Target, a bacterial DUF4440 domain-containing protein or one domain of it: MPTPQKTLIDLEKKFWQSMVNQDTDTALEMLSEPSLMVSSHGAMKFDHASYRKMAEQGNMVVTSFELSDVEVVFPNDATAIVTYHVKQAVAPRGDGKKATQQEMNDSSTWVKNGKGWQCVMHTETPAEAAPTKH

Starting antibody Fv: VH: QVQLVESGGGLIQPGGSLRLSCAVSGFTFDFQILTWVRQAPGKGLEWVSVIWPSGRTYYADSVVGRFTISRDNSKNTLYLQMNSLRAEDTAVYYCASGEFMPFSSVVERYWGQGTLVTVSS VL: DIQMTQSPSTLSASVGDRVTITCRASQSGSRYRAWYQQKPGKAPKLLIYDTSRLQSGVPSRFSGSGSGTEFTLTISSLQPDDFATYYCQQRDSGYRYTFGQGTKVDIK

The two are predicted to dock like this:
């Protein structure tokens, strides 16, 4: 049996992998309705229809990711907060040669219900790293 | 693919009013931050106004109280109502949009080709 | 609004030169800083956002840095395609944006 921490780390990675695979159905199984995204650009609330539209029709896609320094805290048995550093590559859809790498400090809030864990909020802020090399 | 097309520009006298429209073709209008930027002939870029998906609006000091930004998500259209126009408002007006990615804060920017507003007696 | 001053207003450089454009804000406070490129008759194109992050599709010879009231765009080795006017932009804590007045780069 995986530890509770391992379960959440695997869910976070599964979400990132769903973006790389462009597997929106898998992502939506893990997202609450609605869910929140907060970044240096502001806060957004989105539902599953909006996520699907952005993920499937967006011009930009995630092409790779690497998580590090992952930590999980459980304020209670039904709530988990995951924090980590991510090195991600993002490119125009269908044009992976134009990928650029970005380093961010992320957090996700997961809530457990009868259907399992769902992500209710994700945050991402710039890390102090230098621009990525190609 | 996202496409932005501005319309509603033209010649107007000082003190007049004009409403600009920006039609957005694309999938994410409801979740985009939408912006008006202007450029007087031969001059640099000047930010005018922004509207957030929540409906919150912000304005440059040069236009606050005279211009109103708004959006209609059912029509995928951004508007700029310009009242009490002045000669200084003469410019090409661009609409611009970010494309938010859900779960990533990486943002792409798209621009229209602009619509000319001339304020002259 | 924050007042933004770019320097230089114009510059001439040879292909291969390292070019630096500086933007100075009247007050510190924003972490969102961007650089745009505009060619004649075209809409602006985003190069750098959040001070140092390279926009997708932008060549790696472009870079940004800065803190406080001053930030820079650097082109490590100027290319013929880099002839353009460059604008800095900053967002203040009140979510208002300001552009610098622009820097025209002439290539010899």

The binding site combined helices, strands and loops of the target. Phe15, Trp16 and Met19 formed a hydrophobic patch beside His122, which was met by VH Phe103 in CDR-H3. The rest of that loop reached His41, Tyr51, Met60, Gln88 and Glu124, among others. CDR-H1 lay against the helix bearing Lys53 and Met54, while CDR-H2 and VL approached the loop from Ser40 to Gly42.

Numbering is sequential along each chain. Antibody residues are marked VH or VL, and unmarked residues belong to the target. All structures and binding effects described here were inferred by computation, and none was observed experimentally. Each mutant was built on the best design so far and compared with it.

The predicted effect of VH E108M on binding was sharply downward. VH Glu108, in CDR-H3, had packed against Met60, and methionine might seem a natural partner for that nonpolar side chain. Yet the mutant could not be placed on the target with confidence. The glutamate may have helped to shape the loop, since its contact with the target did not explain so large a loss. The starting design was retained.

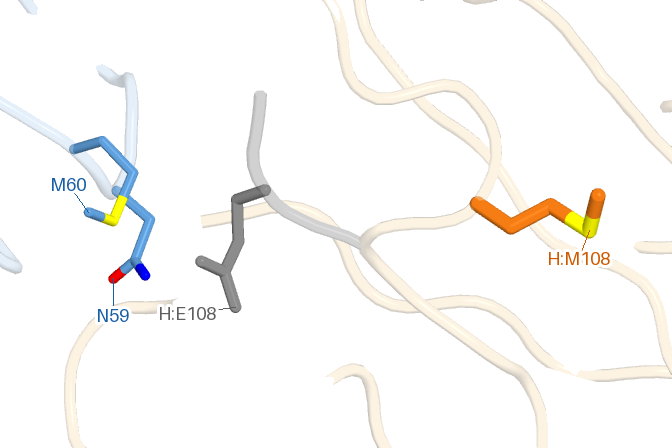
VH E108M is laid onto the earlier design's pose near Asn59 and Met60, with the old side chain in gray, the new one in orange and target residues in blue. Throughout, dashed lines are the polar contacts of just the one model drawn; the text counts only contacts that most of the models share.

VH T28P was predicted to favor complex formation. In CDR-H1, threonine had packed against Met54, whereas proline also reached Lys53, Gln57 and Gly58. Proline restricts the backbone and presents a compact nonpolar ring, which probably suited the end of this helix. Elsewhere, VH Glu99 gained packing and a backbone hydrogen bond with Met60, and VH Pro102 reached Phe46, although VH Phe100 left His41. The substitution was carried forward.

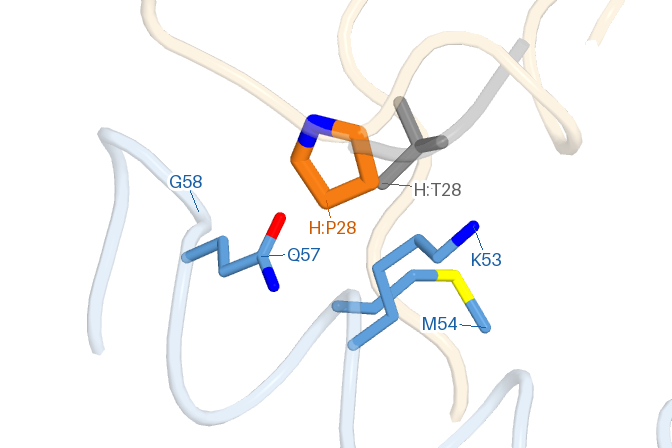
VH T28P is shown with Lys53, Met54, Gln57 and Gly58.

Modelled binding strength for VH V106A was higher than for the best design so far. This CDR-H3 valine had touched Val90 and Gln102, and alanine kept only Val90. VH Phe100 regained His41, while VH Phe31 lost Met44 and VH Glu99 lost its hydrogen bond to Met60. The smaller side chain may have let the loop settle more comfortably, though the contacts showed no clear net gain. The alanine was kept.

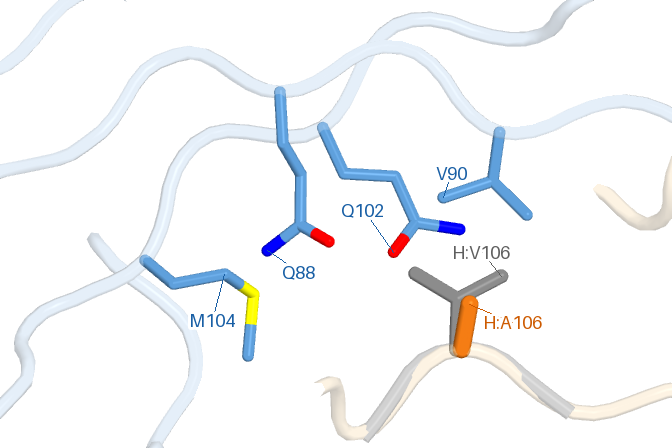
VH V106A is shown with Gln88, Val90, Gln102 and Met104.

For VH D30S, computed binding moved steeply downward. The CDR-H1 aspartate had formed a salt bridge with Lys53, but the shorter, uncharged serine made no lasting contact with the target. Nearby, VH Pro28 lost Gly58. The charge pair probably helped to hold CDR-H1 against the helix, and the aspartate was retained.

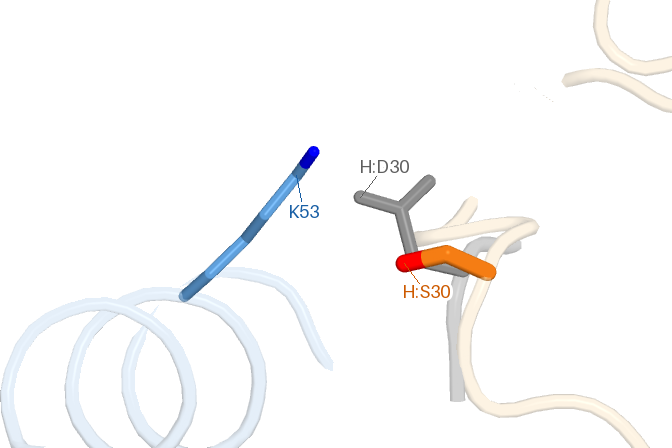
VH D30S is shown with Lys53.

VH P53F + S54N was expected to favor formation of the complex. Neither original CDR-H2 residue had touched the target consistently. The new phenylalanine packed against Ala43 and Met44, while the asparagine stayed clear. An aromatic ring covering this nonpolar strand surface was the most plausible source of the gain, but the substitutions were not tested separately. Both were carried forward.

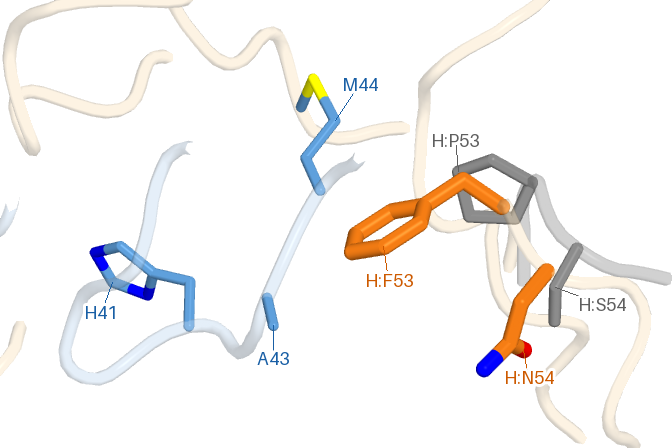
VH P53F + S54N is shown with His41, Ala43 and Met44.

With VH F103H + S105I, predicted binding was far weaker than for the best design so far. VH Phe103 had packed against Phe15, Trp16, Met19 and His122. VH Ser105 had hydrogen-bonded to His41 through its backbone, and to Glu124 through both backbone and side chain. The mutant had no reliable binding pose. Histidine brought polarity to a hydrophobic patch, and isoleucine replaced a hydroxyl with bulk beside a carboxylate. Either could have been responsible, and neither was kept.

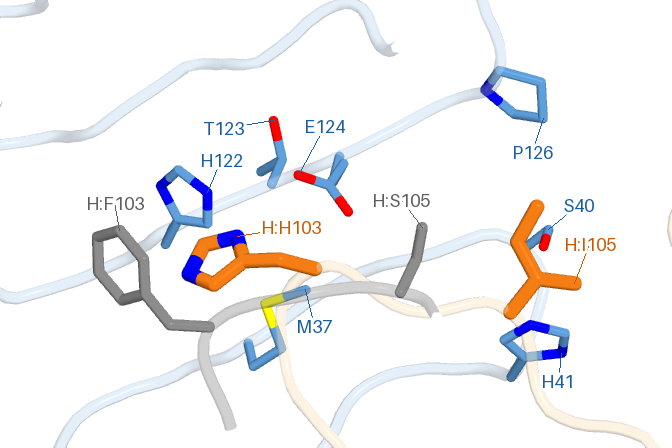
VH F103H + S105I is laid onto the earlier design's pose near Met37, His41, His122 and Glu124.

VH R56D + E108M sent predicted binding sharply downward. VH Arg56, in CDR-H2, had made no persistent target contact, and VH Glu108 had rested on Met60. The model could not settle on a bound arrangement. Because VH E108M had done the same alone in the starting design, little could be learned about the charge reversal at VH position 56. The pair was discarded.

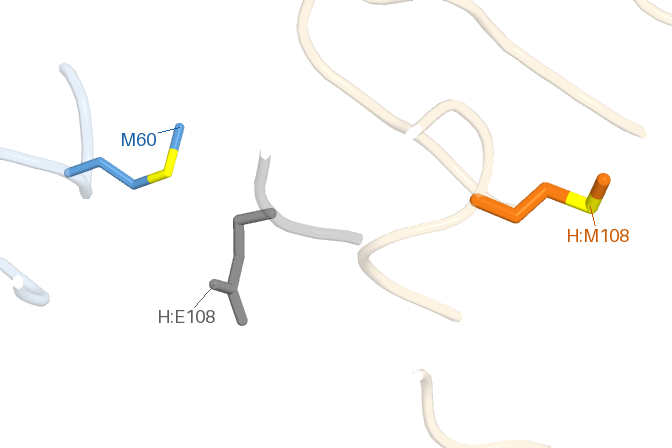
VH E108M is laid onto the earlier design's pose beside Met60.

VH M101L + E108M + VL R53L was computed to disfavor complex formation strongly. The antibody shifted on the target. VH residue 101, in CDR-H3, moved from Met60 and Val61 to Met54, and VH residue 108 lost Met60. In CDR-L2, VL Arg53 had hydrogen-bonded to Gln102 and packed against Met104, whereas leucine only packed against Gln102. VH Phe27 and VH Phe100 found new partners, but VH Pro28 lost Met54 and Gly58. The displacement could not be assigned to any one substitution, and all three were dropped.

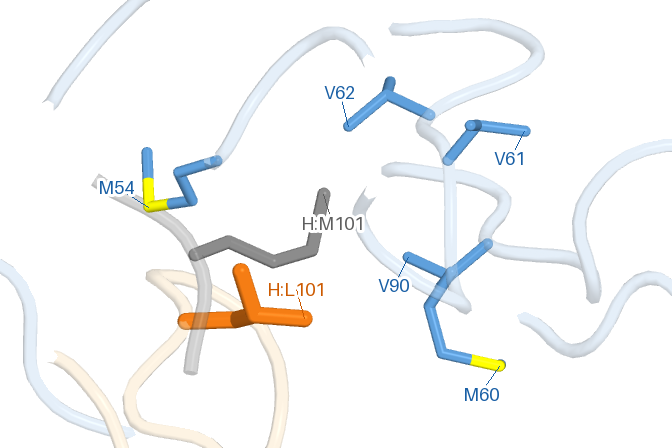
VH M101L is shown with Met54, Met60, Val61, Val62 and Val90.

Binding strength for VH M101L alone appeared, in the model, far lower than for the best design so far. Leucine packed against Met60 and Val61 just as methionine had, so the local contacts offered no explanation. The losses lay at His41, which no longer hydrogen-bonded to the backbone of VH Ser105 or packed against VL Tyr49. In this background, the branched side chain may have altered how CDR-H3 sat. Methionine was retained.

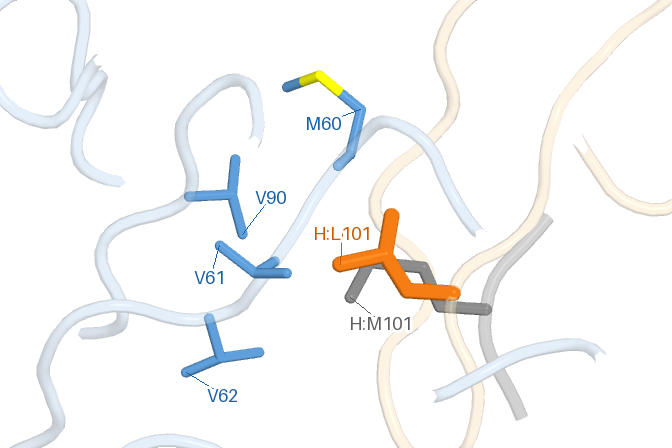
VH M101L is shown with Met60, Val61, Val62 and Val90.

When VH E108M was made alone in the current design, the direction of predicted binding was steeply downward. The glutamate had still packed against Met60, and its replacement again left no dependable pose. The substitutions accumulated in CDR-H1, CDR-H2 and CDR-H3 had not made methionine acceptable here, so the glutamate stayed.

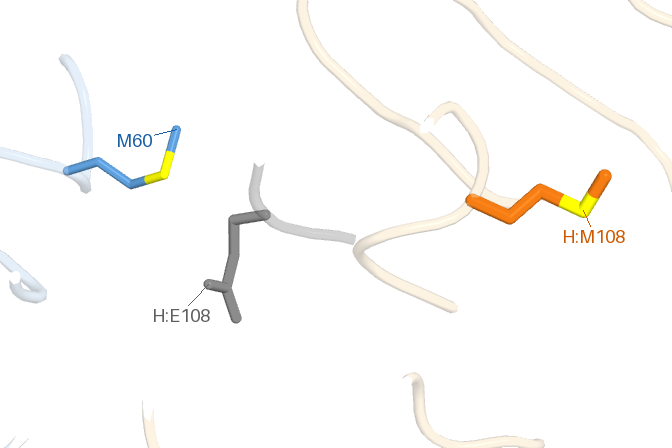
VH E108M is overlaid on the preceding design's pose next to Met60.

VL R53L was predicted to leave complex formation essentially unaffected. Leucine gave up the arginine's hydrogen bond to Gln102, kept the packing against Met104 and added Pro126. VH Pro28 also lost Met54. The extra nonpolar contact may have roughly offset these losses. This result suggested that VL R53L had not driven the decline of the earlier triple mutant. With no gain, it was not adopted.

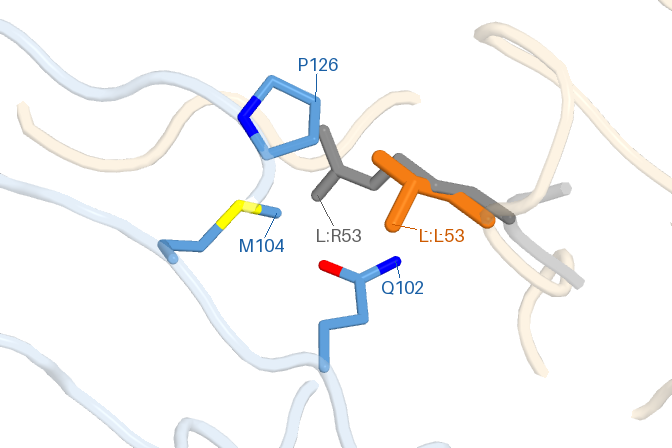
VL R53L is shown with Gln102, Met104 and Pro126.

Computed binding for VH F31V + E108M + VL T51A was much weaker than for the best design so far. In CDR-H1, phenylalanine had covered Ser50 and Met54, and valine reached only Met54. VH Met108 did not keep the contact with Met60, while VL residue 51 stayed off the target before and after. The antibody shifted, with VH Phe53 trading Ala43 for Phe46 and VH Pro28 losing Met54 and Gly58. Given its behavior alone, VH E108M was the likeliest cause. None of the three was kept.

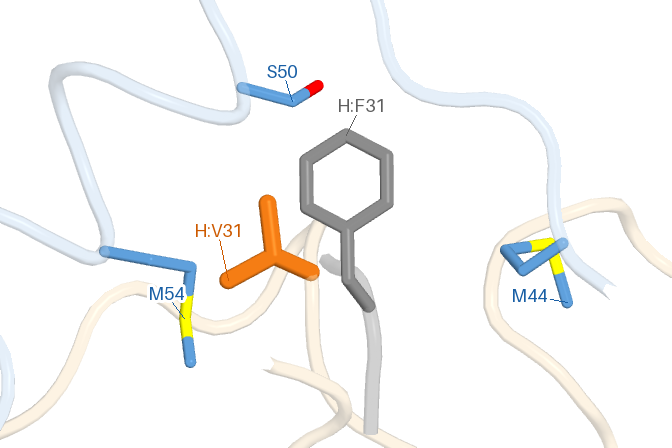
VH F31V is shown with Met44, Ser50 and Met54.

VH G26L drove modelled binding sharply downward. The CDR-H1 glycine had only grazed Gln57 and Asn59, yet the leucine mutant could not be positioned with confidence. Glycine can adopt backbone angles that are unfavorable for other residues, so leucine may have distorted the loop or crowded the target. Glycine was retained.

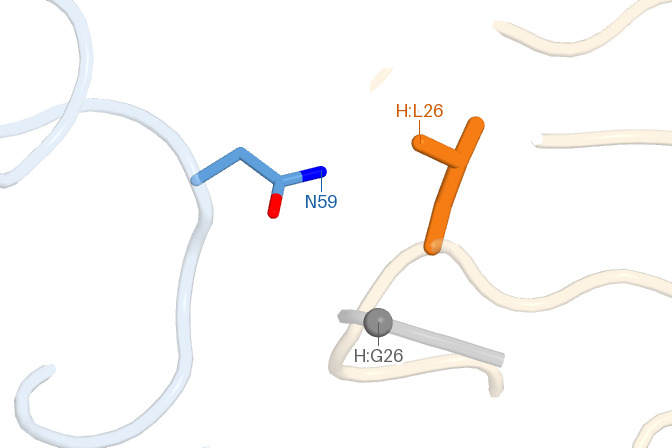
VH G26L is laid onto the earlier design's pose near Asn59.

VH F31V + M101L + R109E was predicted to favor complex formation. VH Val31 kept Met54 but lost Ser50, and VH Leu101 kept Met60 but lost Val61. VH residue 109, in CDR-H3, had no stable target contact as either arginine or glutamate. The gains appeared elsewhere, as VH Phe103 reached Cys119 and VL Arg91 hydrogen-bonded to the backbone of Ser40. Since VH M101L had been strongly unfavorable alone, its effect seemed to depend on its companions, perhaps through a small resettling of the loops. No single substitution could be credited, and all three were carried forward.

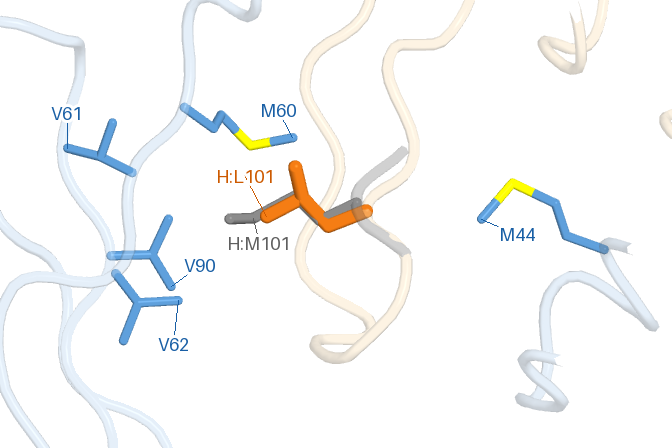
VH M101L is shown with Met44, Met60, Val61, Val62 and Val90.

Predicted binding strength for VH P102L + S104G fell far below that of the best design so far. In CDR-H3, proline had packed against Phe46, Tyr51 and Met54, and leucine lost Phe46. Serine had hydrogen-bonded to Gln88, whereas glycine bonded to Glu124 through its backbone. His41 lost its contacts with VH Ser105 and VL Tyr49, and new packing against Gly42, Met44 and Ser50 did not appear to compensate. Removing a proline and adding a glycine probably loosened the loop. Both substitutions were discarded.

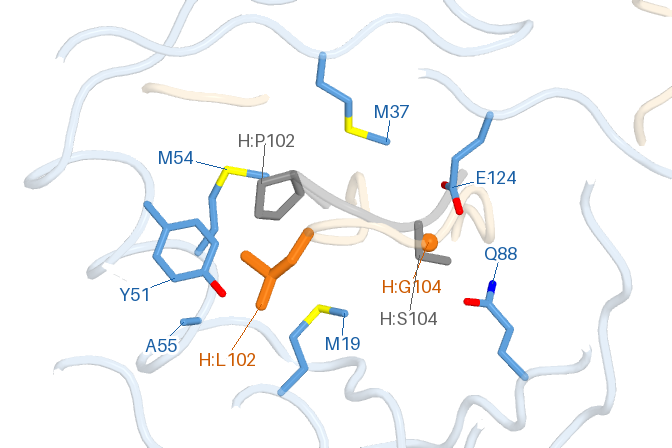
VH P102L + S104G is shown with Met19, Tyr51, Met54, Gln88 and Glu124.

For VH F53S + F103A, expected binding went steeply downward. VH Phe53 had by then rested on His41 and Met44, and serine merely brushed Met44. VH Phe103 had packed against Phe15, Trp16, Met19, Cys119 and His122, of which alanine kept only Met19. VH Pro102 also lost Phe46. Removing both rings probably left nonpolar target surface uncovered, although their separate contributions were unresolved. Both phenylalanines were retained.

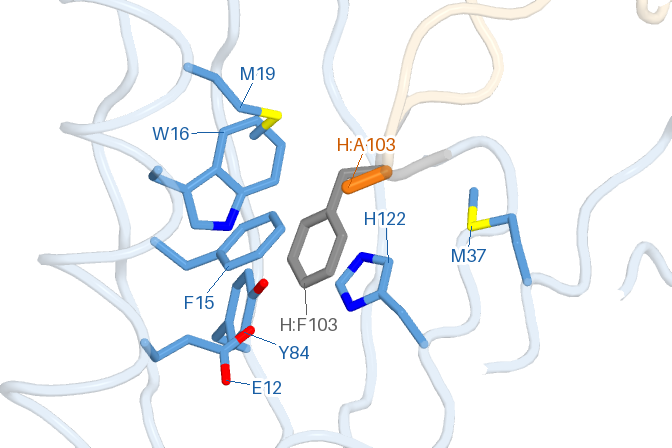
VH F103A is shown with Phe15, Trp16, Met19 and His122.

The best design overall carried VH T28P + F31V + P53F + S54N + M101L + V106A + R109E, with VL unchanged. It was predicted to bind far better than the starting antibody, and its interface was modelled with confidence.

Final design: VH: QVQLVESGGGLIQPGGSLRLSCAVSGFPFDVQILTWVRQAPGKGLEWVSVIWFNGRTYYADSVVGRFTISRDNSKNTLYLQMNSLRAEDTAVYYCASGEFLPFSSAVEEYWGQGTLVTVSS VL: DIQMTQSPSTLSASVGDRVTITCRASQSGSRYRAWYQQKPGKAPKLLIYDTSRLQSGVPSRFSGSGSGTEFTLTISSLQPDDFATYYCQQRDSGYRYTFGQGTKVDIK

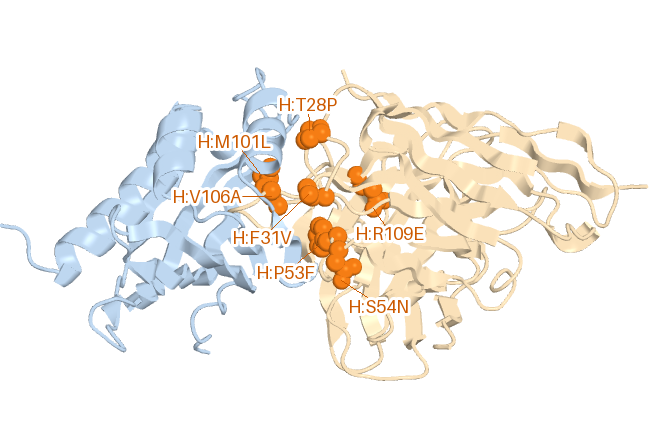
The whole final complex is shown with the target in pale blue, the antibody in pale orange and the side chains that differ from the start as orange spheres.

Taken together, the predictions favored an interface centered on CDR-H3. They supported an aromatic ring at VH 103 against Phe15, Trp16 and Met19, proline at VH 102 against Phe46, Tyr51 and Met54, and small hydroxyl side chains at VH 104 and 105 for Gln88 and Glu124. These preferences came from paired substitutions, so their individual weights remained uncertain. Single substitutions supported alanine at VH 106 beside Val90 and glutamate at VH 108 beside Met60. Around that core, the models favored proline at VH 28 against the helix, an acidic side chain at VH 30 for Lys53 and, less directly, an aromatic ring at VH 53 over Met44. VL 53 accepted either arginine or leucine.

The changes to avoid, according to the predictions, were methionine at VH 108, bulk in place of VH Gly26, loss of the salt bridge to Lys53, and combinations that stripped away the aromatic contacts or were likely to loosen CDR-H3. Leucine at VH 101 was favored only together with VH F31V + R109E.